The target is a bacterial winged helix DNA-binding domain-containing protein.

Target sequence: MVKTRPAFNPIVHPAHRLQICSFLAGVKEGEFRPLREELGVSDSVLSKQLRILEEAGYVALRKAPVAGKGRVRTWITLTRPGKRALESHIAALHRMTRGALPVA

Starting binder sequence: GAQEEYAALVEEYLALSRRYNKAPKSIARAAIDLIEKVAKFIRRYEGSPEVSEAQLLRLKTRAVTLFAILADIATPEQMEEALRVIQEQIAQ

Predicted complex (target, then binder):
């Protein structure tokens, strides 16, 4: 098993972006509405946070039709760099608390 | 059972997240209480077949999120309490 090296990440650290990355780490693909509900924010707030994460290379967005040519849904995935950034950030917080955080 | 307890923690987290967005400074006590509940759950069920690795990972990252929120809003006394609460769950 590869041990994650601690590295504080200011892009991941803000609460909403940390919530996004954490949500996405637990699923294969996230959907916009459930993620918005997790954060309890407006569409515009979530869109802004996703754009920041996408520009950093930590999430990927794709639009796909639902049931053919109906509605278009936005699917969000945590990229491999995003997963590493989240894990290293969690490790940094764990180290800062001298192991007090309930993480692996 | 473990799944009912997990679902209750998830609901409590979502409710707290909504409160944070509306009145951030008001939720520090509730965040500390929830971190304790989550830490206890993780300690009790880590390695158990009753709870999936994915579920535990989600709770662990939610606990980290709660801690990051506290780092933003908590008084020094509240931060000391949060760290003590988490430390007690690690100790035997």

Every structure and binding outcome here is computed rather than measured.

## Round 1

Q: With binder Ile86 changed to Phe, is the design predicted to become less sticky toward the target?

A: Yes, less sticky, so the starting design remains the running best. Ile86, in helix 4, rests against target Ala100 and Leu101. With Phe, no reliable binding pose emerges, perhaps because the rigid ring fits this loop poorly.

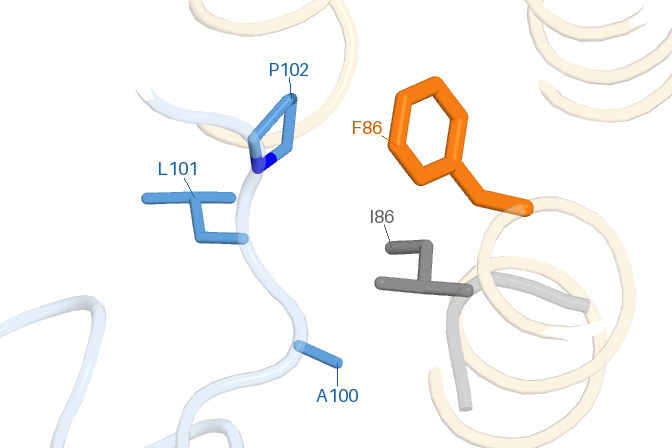
Ile86 to Phe, with the old side chain gray, the new one orange, and target Ala100, Leu101 and Pro102 blue. In every panel, a dashed line is a polar contact in that particular model; a bond that most other predictions lack is treated as absent in the text.

## Round 2

Q: Is binder Thr65 to Phe positive, negative or null for predicted affinity?

A: Strongly negative, most likely. Thr65, in helix 3, lies against target Gln19. The variant cannot be placed with confidence, which suggests too little room for an aromatic ring.

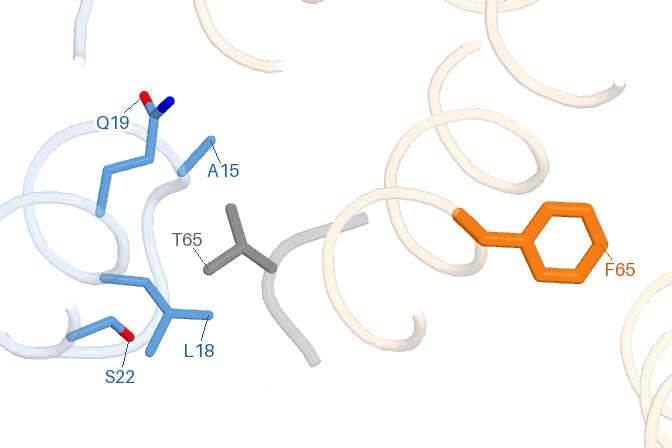
Thr65 to Phe, overlaid on the earlier pose, with target Ala15, Leu18, Gln19 and Ser22.

## Round 3

Q: Where does a binder with Val64 to Leu and Ile90 to Glu stand relative to the running best?

A: Far behind in predicted binding. Val64, in helix 3, packs against target Ile90, while the binder's own Ile90, in helix 4, grazes target Gly99 and Ala100. The variant's pose is uncertain, and either the added bulk or the new charge could be responsible.

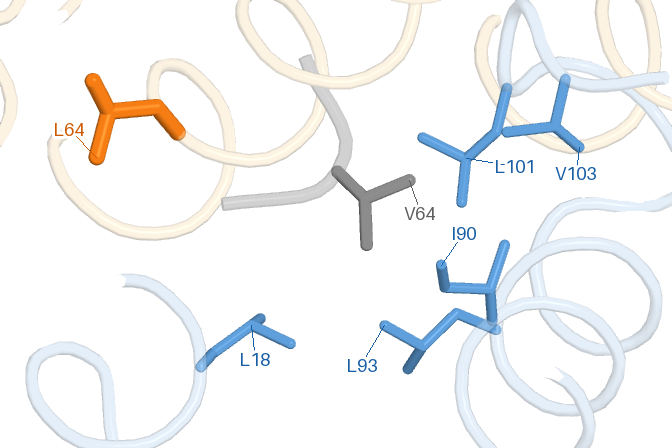
Val64 to Leu, overlaid on the earlier pose, with target Leu18, Ile90, Leu93, Leu101 and Val103.

## Round 4

Q: Is Ala39 to Asp expected to make the binder less sticky?

A: Yes, much less sticky. Ala39, in helix 2, has no consistent contact with the target, yet the variant lacks a convincing pose. The contacts do not explain this result.

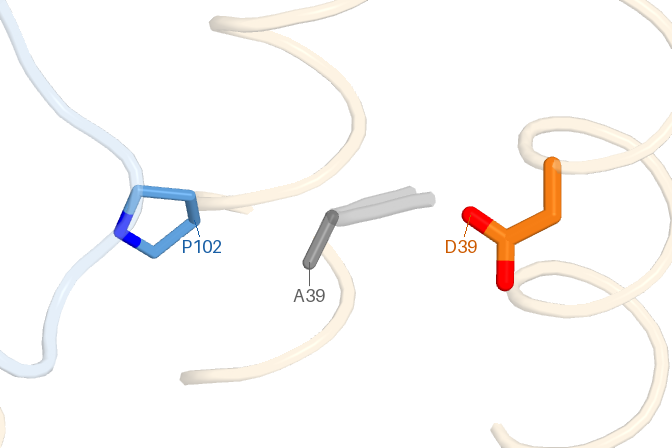
Ala39 to Asp, overlaid on the earlier pose, with target Pro102.

## Round 5

Q: How does binder Thr61 to Gly rate for predicted affinity: positive, negative or null?

A: Strongly positive, most likely, and it becomes the running best. Thr61, in helix 3, presses on target Ser22, which Gly only brushes. Removing the side chain may let the helix settle more comfortably: binder Arg62 gains a hydrogen bond to the backbone of target Glu38, and binder Phe67 reaches target Leu93. Some helix 1 contacts are lost in exchange.

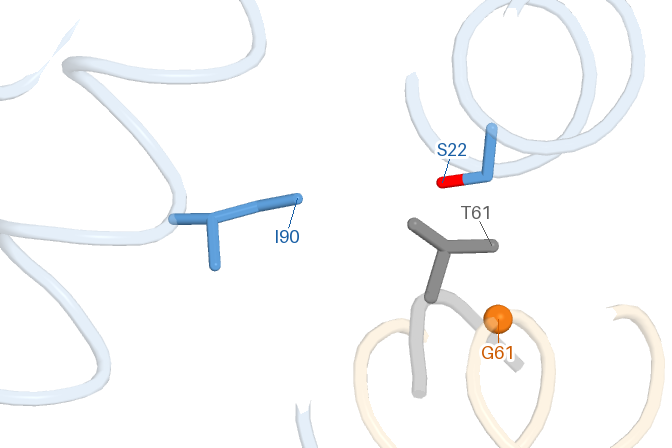
Thr61 to Gly, with target Ser22 and Ile90.

## Round 6

Q: Where does Gly61 to Asn leave the binder relative to the running best?

A: Behind in predicted binding, so Gly61 stays. Asn restores packing against target Ser22, while binder Arg62 loses its hydrogen bond to the backbone of target Glu38. Since both Thr and Asn trail Gly, a side chain here probably gets in the way.

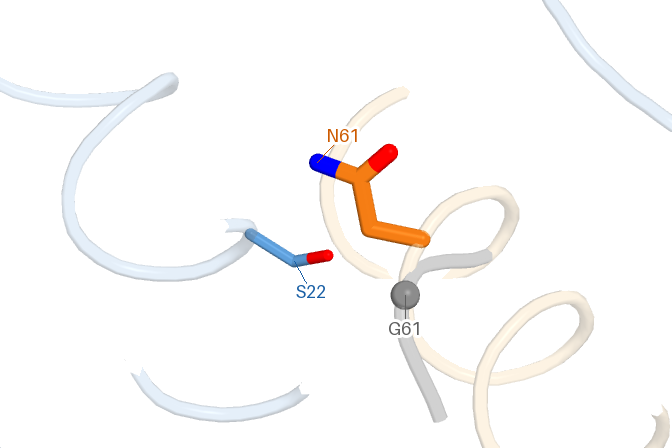
Gly61 to Asn, with target Ser22.

## Round 7

Q: With Val64 to Met and Leu83 to Phe, does the binder's predicted stickiness fall?

A: Yes, it falls. Binder position 64 trades target Leu18 for target Ile90. In helix 4, Phe83 keeps the contact Leu makes with target Thr97 and adds Ala100 and Leu101. Touching more residues need not mean fitting better, though neither mutation can be blamed alone.

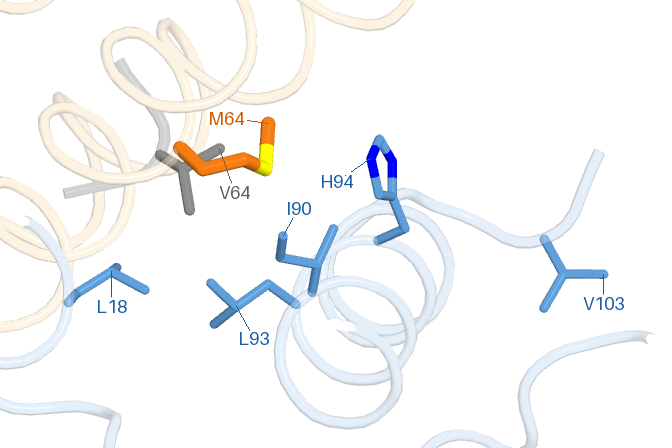
Val64 to Met, with target Leu18, Ile90, Leu93, His94 and Val103.

## Round 8

Q: Are binder Tyr13 to Asn and Arg62 to Ser together positive, negative or null for predicted affinity?

A: Strongly negative, most likely. Tyr13, in helix 1, packs against and hydrogen bonds to target Gln19, whereas Asn makes no lasting contact. Arg62, in helix 3, holds target Glu38 through a salt bridge, packing and a backbone hydrogen bond, whereas Ser merely skims target Ser22. The pose shifts, and both replacements seem too short to reach the old partners.

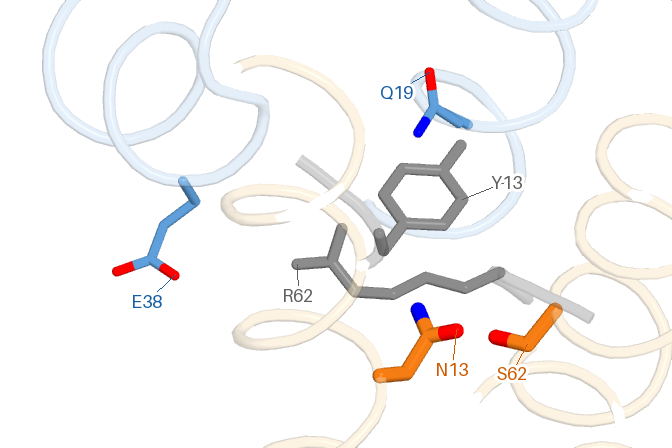
Tyr13 to Asn and Arg62 to Ser, with target Gln19 and Glu38.

## Round 9

Q: How does a binder with Arg62 to Asn and Gln87 to Val compare with the running best?

A: It is far behind in predicted binding. Neutral Asn cannot replace the salt bridge to target Glu38, and no dependable pose is found. Gln87, in helix 4, only lightly touches target Thr97, Arg98 and Ala100, so losing Arg is a plausible cause, though an unproven one.

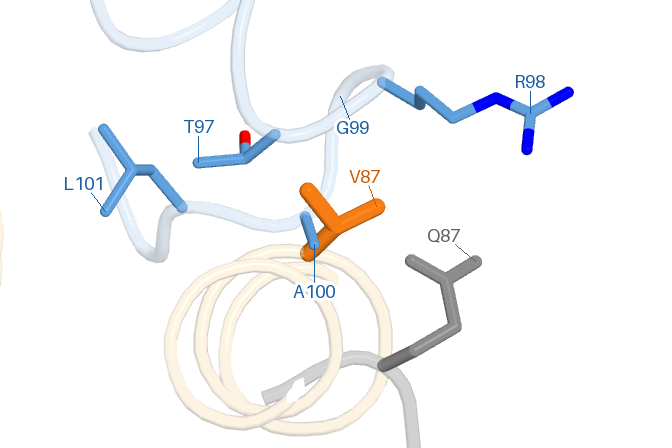
Gln87 to Val, overlaid on the earlier pose, with target Thr97 through Leu101.

## Round 10

Q: Are Tyr20 to Met and Arg62 to His predicted to leave the binder less sticky?

A: Yes, much less sticky. In helix 1, position 20 swaps a faint contact with target Ala15 for one with Gln19. His62 only grazes target Ser22 and Glu38, and the pose moves. Every variant lacking Arg62 fares badly, suggesting that its length and positive charge matter, although each carries a second mutation.

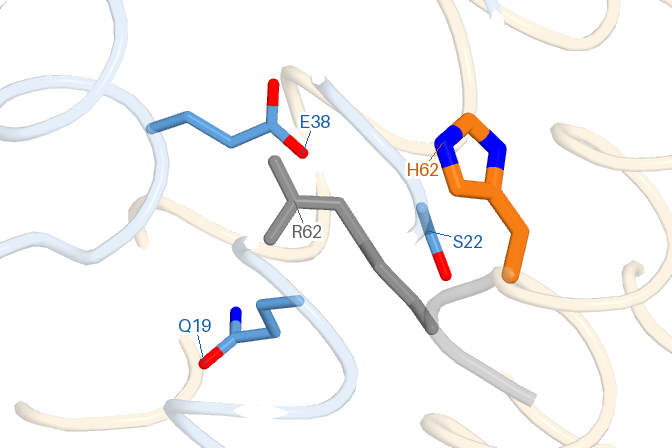
Arg62 to His, with target Gln19, Ser22 and Glu38.

## Round 11

Q: How do binder Arg58 to His and Ala68 to Asn rate for predicted affinity: positive, negative or null?

A: Positive, most likely, and both helix 3 mutations join the running best. Position 58 gives up packing on target Phe23 and a salt bridge to Glu38, and instead meets target Ala25 and Gly26. Position 68 loses a backbone hydrogen bond with target His13 and just reaches Leu18.

The binder shifts, bringing more of helix 2 against target Pro102 and Val103. That nonpolar packing may account for the gain, but the credit cannot be divided between the mutations.

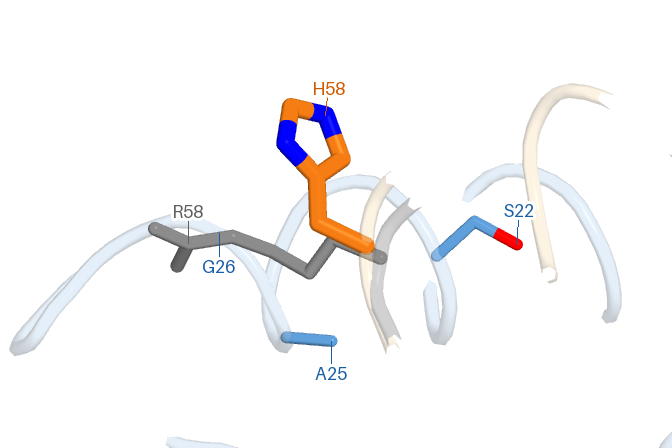
Arg58 to His, with the old binder overlaid on the new pose beside target Ser22, Ala25 and Gly26.

## Round 12

Q: Where does a binder with Ala39 to Val and Lys60 to Asp stand against the running best?

A: Far behind in predicted binding. Ala39 now sits against target Pro102, and Lys60, in helix 3, lies along target Ile90, Val103 and Ala104. The variant has no trustworthy pose. Val may crowd the proline, or short, acidic Asp may fail to replace the long hydrocarbon stem of Lys.

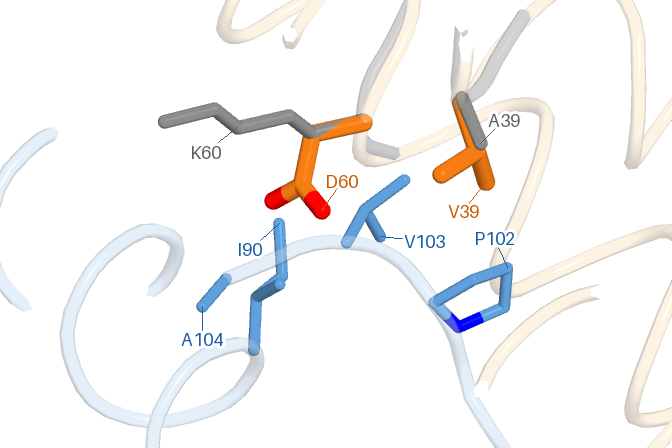
Ala39 to Val and Lys60 to Asp, overlaid on the earlier pose, with target Ile90, Pro102, Val103 and Ala104.

## Round 13

Q: With Val64 to Ile, is the binder expected to become less sticky?

A: Yes, much less sticky. Val nestles among target Leu18, Ile90 and Leu101. Ile keeps the first two but exchanges Leu101 for Leu93 and Val103, and nearby contacts rearrange. Together with the Leu and Met variants, this suggests a hydrophobic pocket with little room to spare.

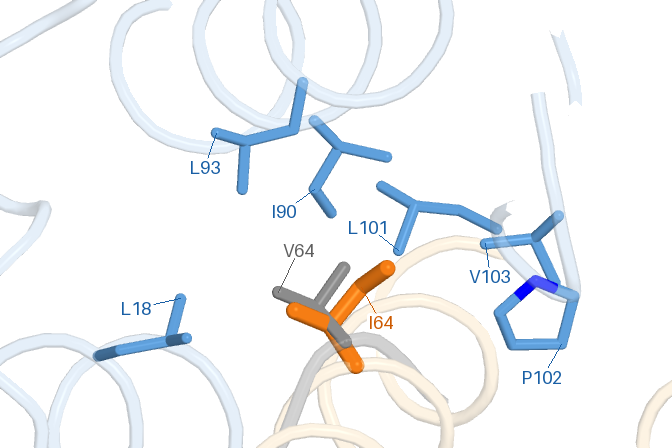
Val64 to Ile, with target Leu18, Ile90, Leu93 and Leu101 through Val103.

## Round 14

Q: Is binder Phe67 to Gly positive, negative or null for predicted affinity?

A: Strongly negative, most likely. Phe67, in helix 3, covers target Thr97, Ala100 and Leu101, and without it the pose is unresolved. Gly removes that hydrophobic packing and may also loosen the helix.

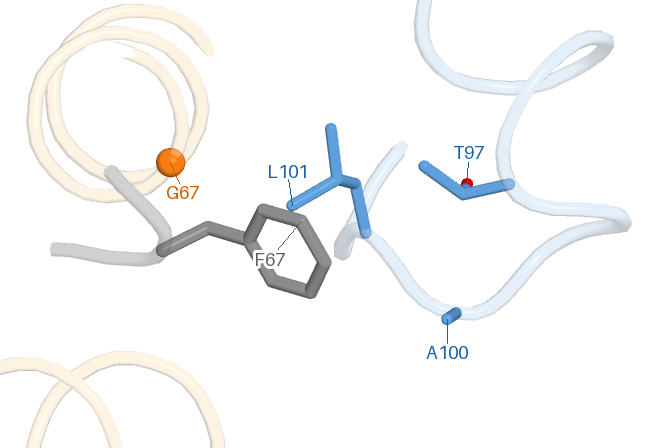
Phe67 to Gly, with target Thr97, Ala100 and Leu101.

## Round 15

Q: Where does Ala71 to Leu put the binder relative to the running best?

A: Far behind in predicted binding. Neither residue at this helix 3 position steadily touches the target. Binder Lys60 loses contact with target Ile90 and Ala104, so the effect may be indirect, but the contacts give no clear reason.

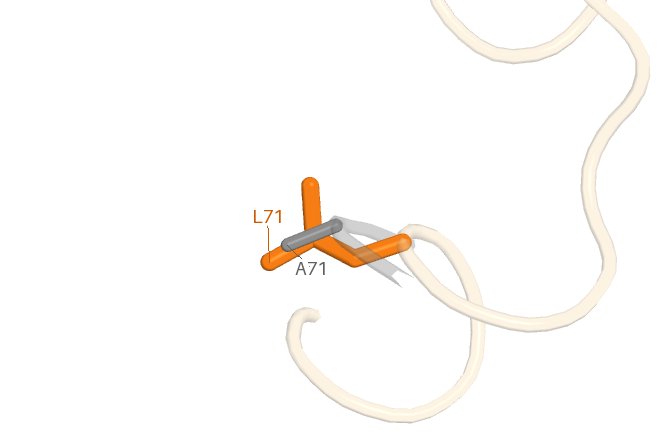
Ala71 to Leu, with no target residue close enough to be drawn.

## Round 16

Q: With Thr65 to Val and Ala71 to Leu, is the binder predicted to lose stickiness?

A: Yes, a great deal. Val keeps the contact Thr makes with target Gln19 and adds Leu18, while Leu71 again has no steady partner. Because Ala71 to Leu does badly alone, this round says little about Val65.

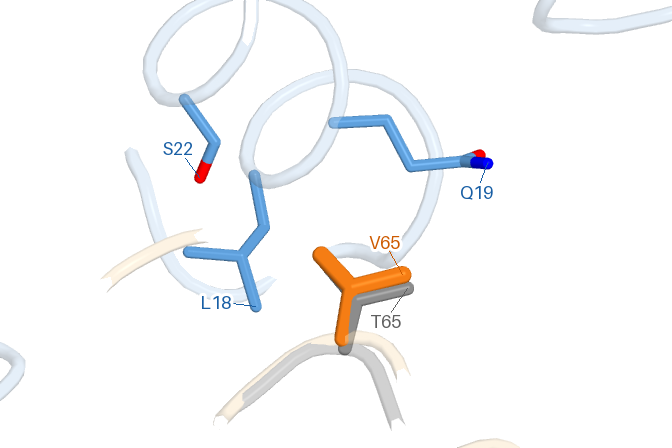
Thr65 to Val, with target Leu18, Gln19 and Ser22.

## Round 17

Q: Are binder Leu57 to Asn and Ile90 to Ala together positive, negative or null for predicted affinity?

A: Strongly positive, most likely, and both are kept. Leu57, in helix 3, packs against target Ala25, Lys83, Leu86 and Glu87, whereas Asn only brushes target Ala104. Binder position 90 goes from grazing target Gly99 and Pro102 to resting on Ala100.

The pose shifts: helix 2 gives up some packing, while binder Tyr13 and Ser17 regain hydrogen bonds to target Gln19. Trimming one or both hydrophobic side chains may free the binder to engage through helix 1 again.

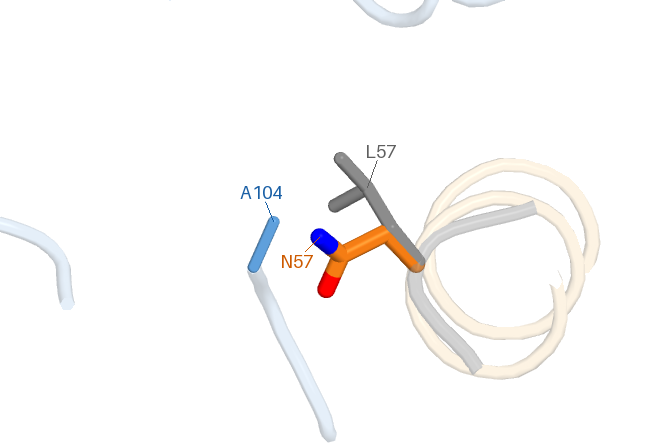
Leu57 to Asn, with the old binder overlaid on the new pose beside target Ala104.

## What the predictions favor

The best design overall carries Leu57 to Asn, Arg58 to His, Thr61 to Gly, Ala68 to Asn and Ile90 to Ala. It ranks far above the start in predicted binding, and its interface is modelled with confidence.

Final binder sequence: GAQEEYAALVEEYLALSRRYNKAPKSIARAAIDLIEKVAKFIRRYEGSPEVSEAQLNHLKGRAVTLFNILADIATPEQMEEALRVIQEQAAQ

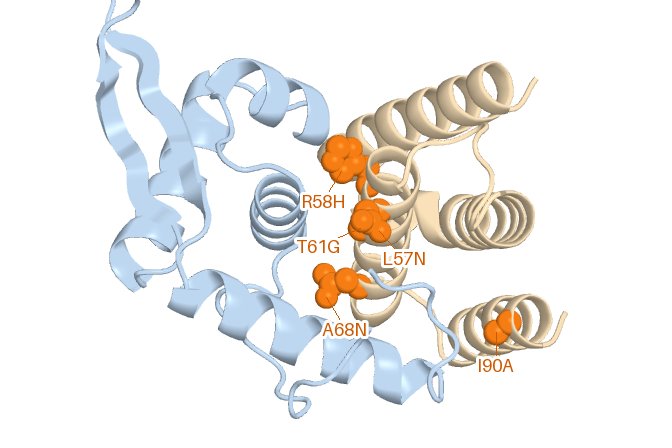
The final complex, with the target pale blue, the binder pale orange, and side chains that differ from the start as orange spheres.

The predictions favor a closely fitted hydrophobic center on helix 3. Compact Val64 meets target Ile90 and Leu101, and aromatic Phe67 covers target Leu93, Met96, Thr97 and Leu101. Around them, binder Ile42, Leu83, Ile86, Ala90 and the long Lys60 side chain line the target's end, from Thr97 to Ala104.

They also favor polar side chains that reach their partners. Binder Arg62 forms a salt bridge with target Glu38, binder Tyr13 and Ser17 hydrogen bond to target Gln19, and binder Asn21 bonds to target His16. Binder Asn68 and Asp72 hydrogen bond to target His13, with Asn68 also reaching target His89.

Elsewhere on the binder, they prefer Gly at 61, facing target Ser22, and Ala at 39 and 71. They argue against enlarging Val64, placing Phe at 65 or 86, or stripping the ring from Phe67. On the weaker evidence of paired mutations, they also argue against shortening Lys60 or Arg62.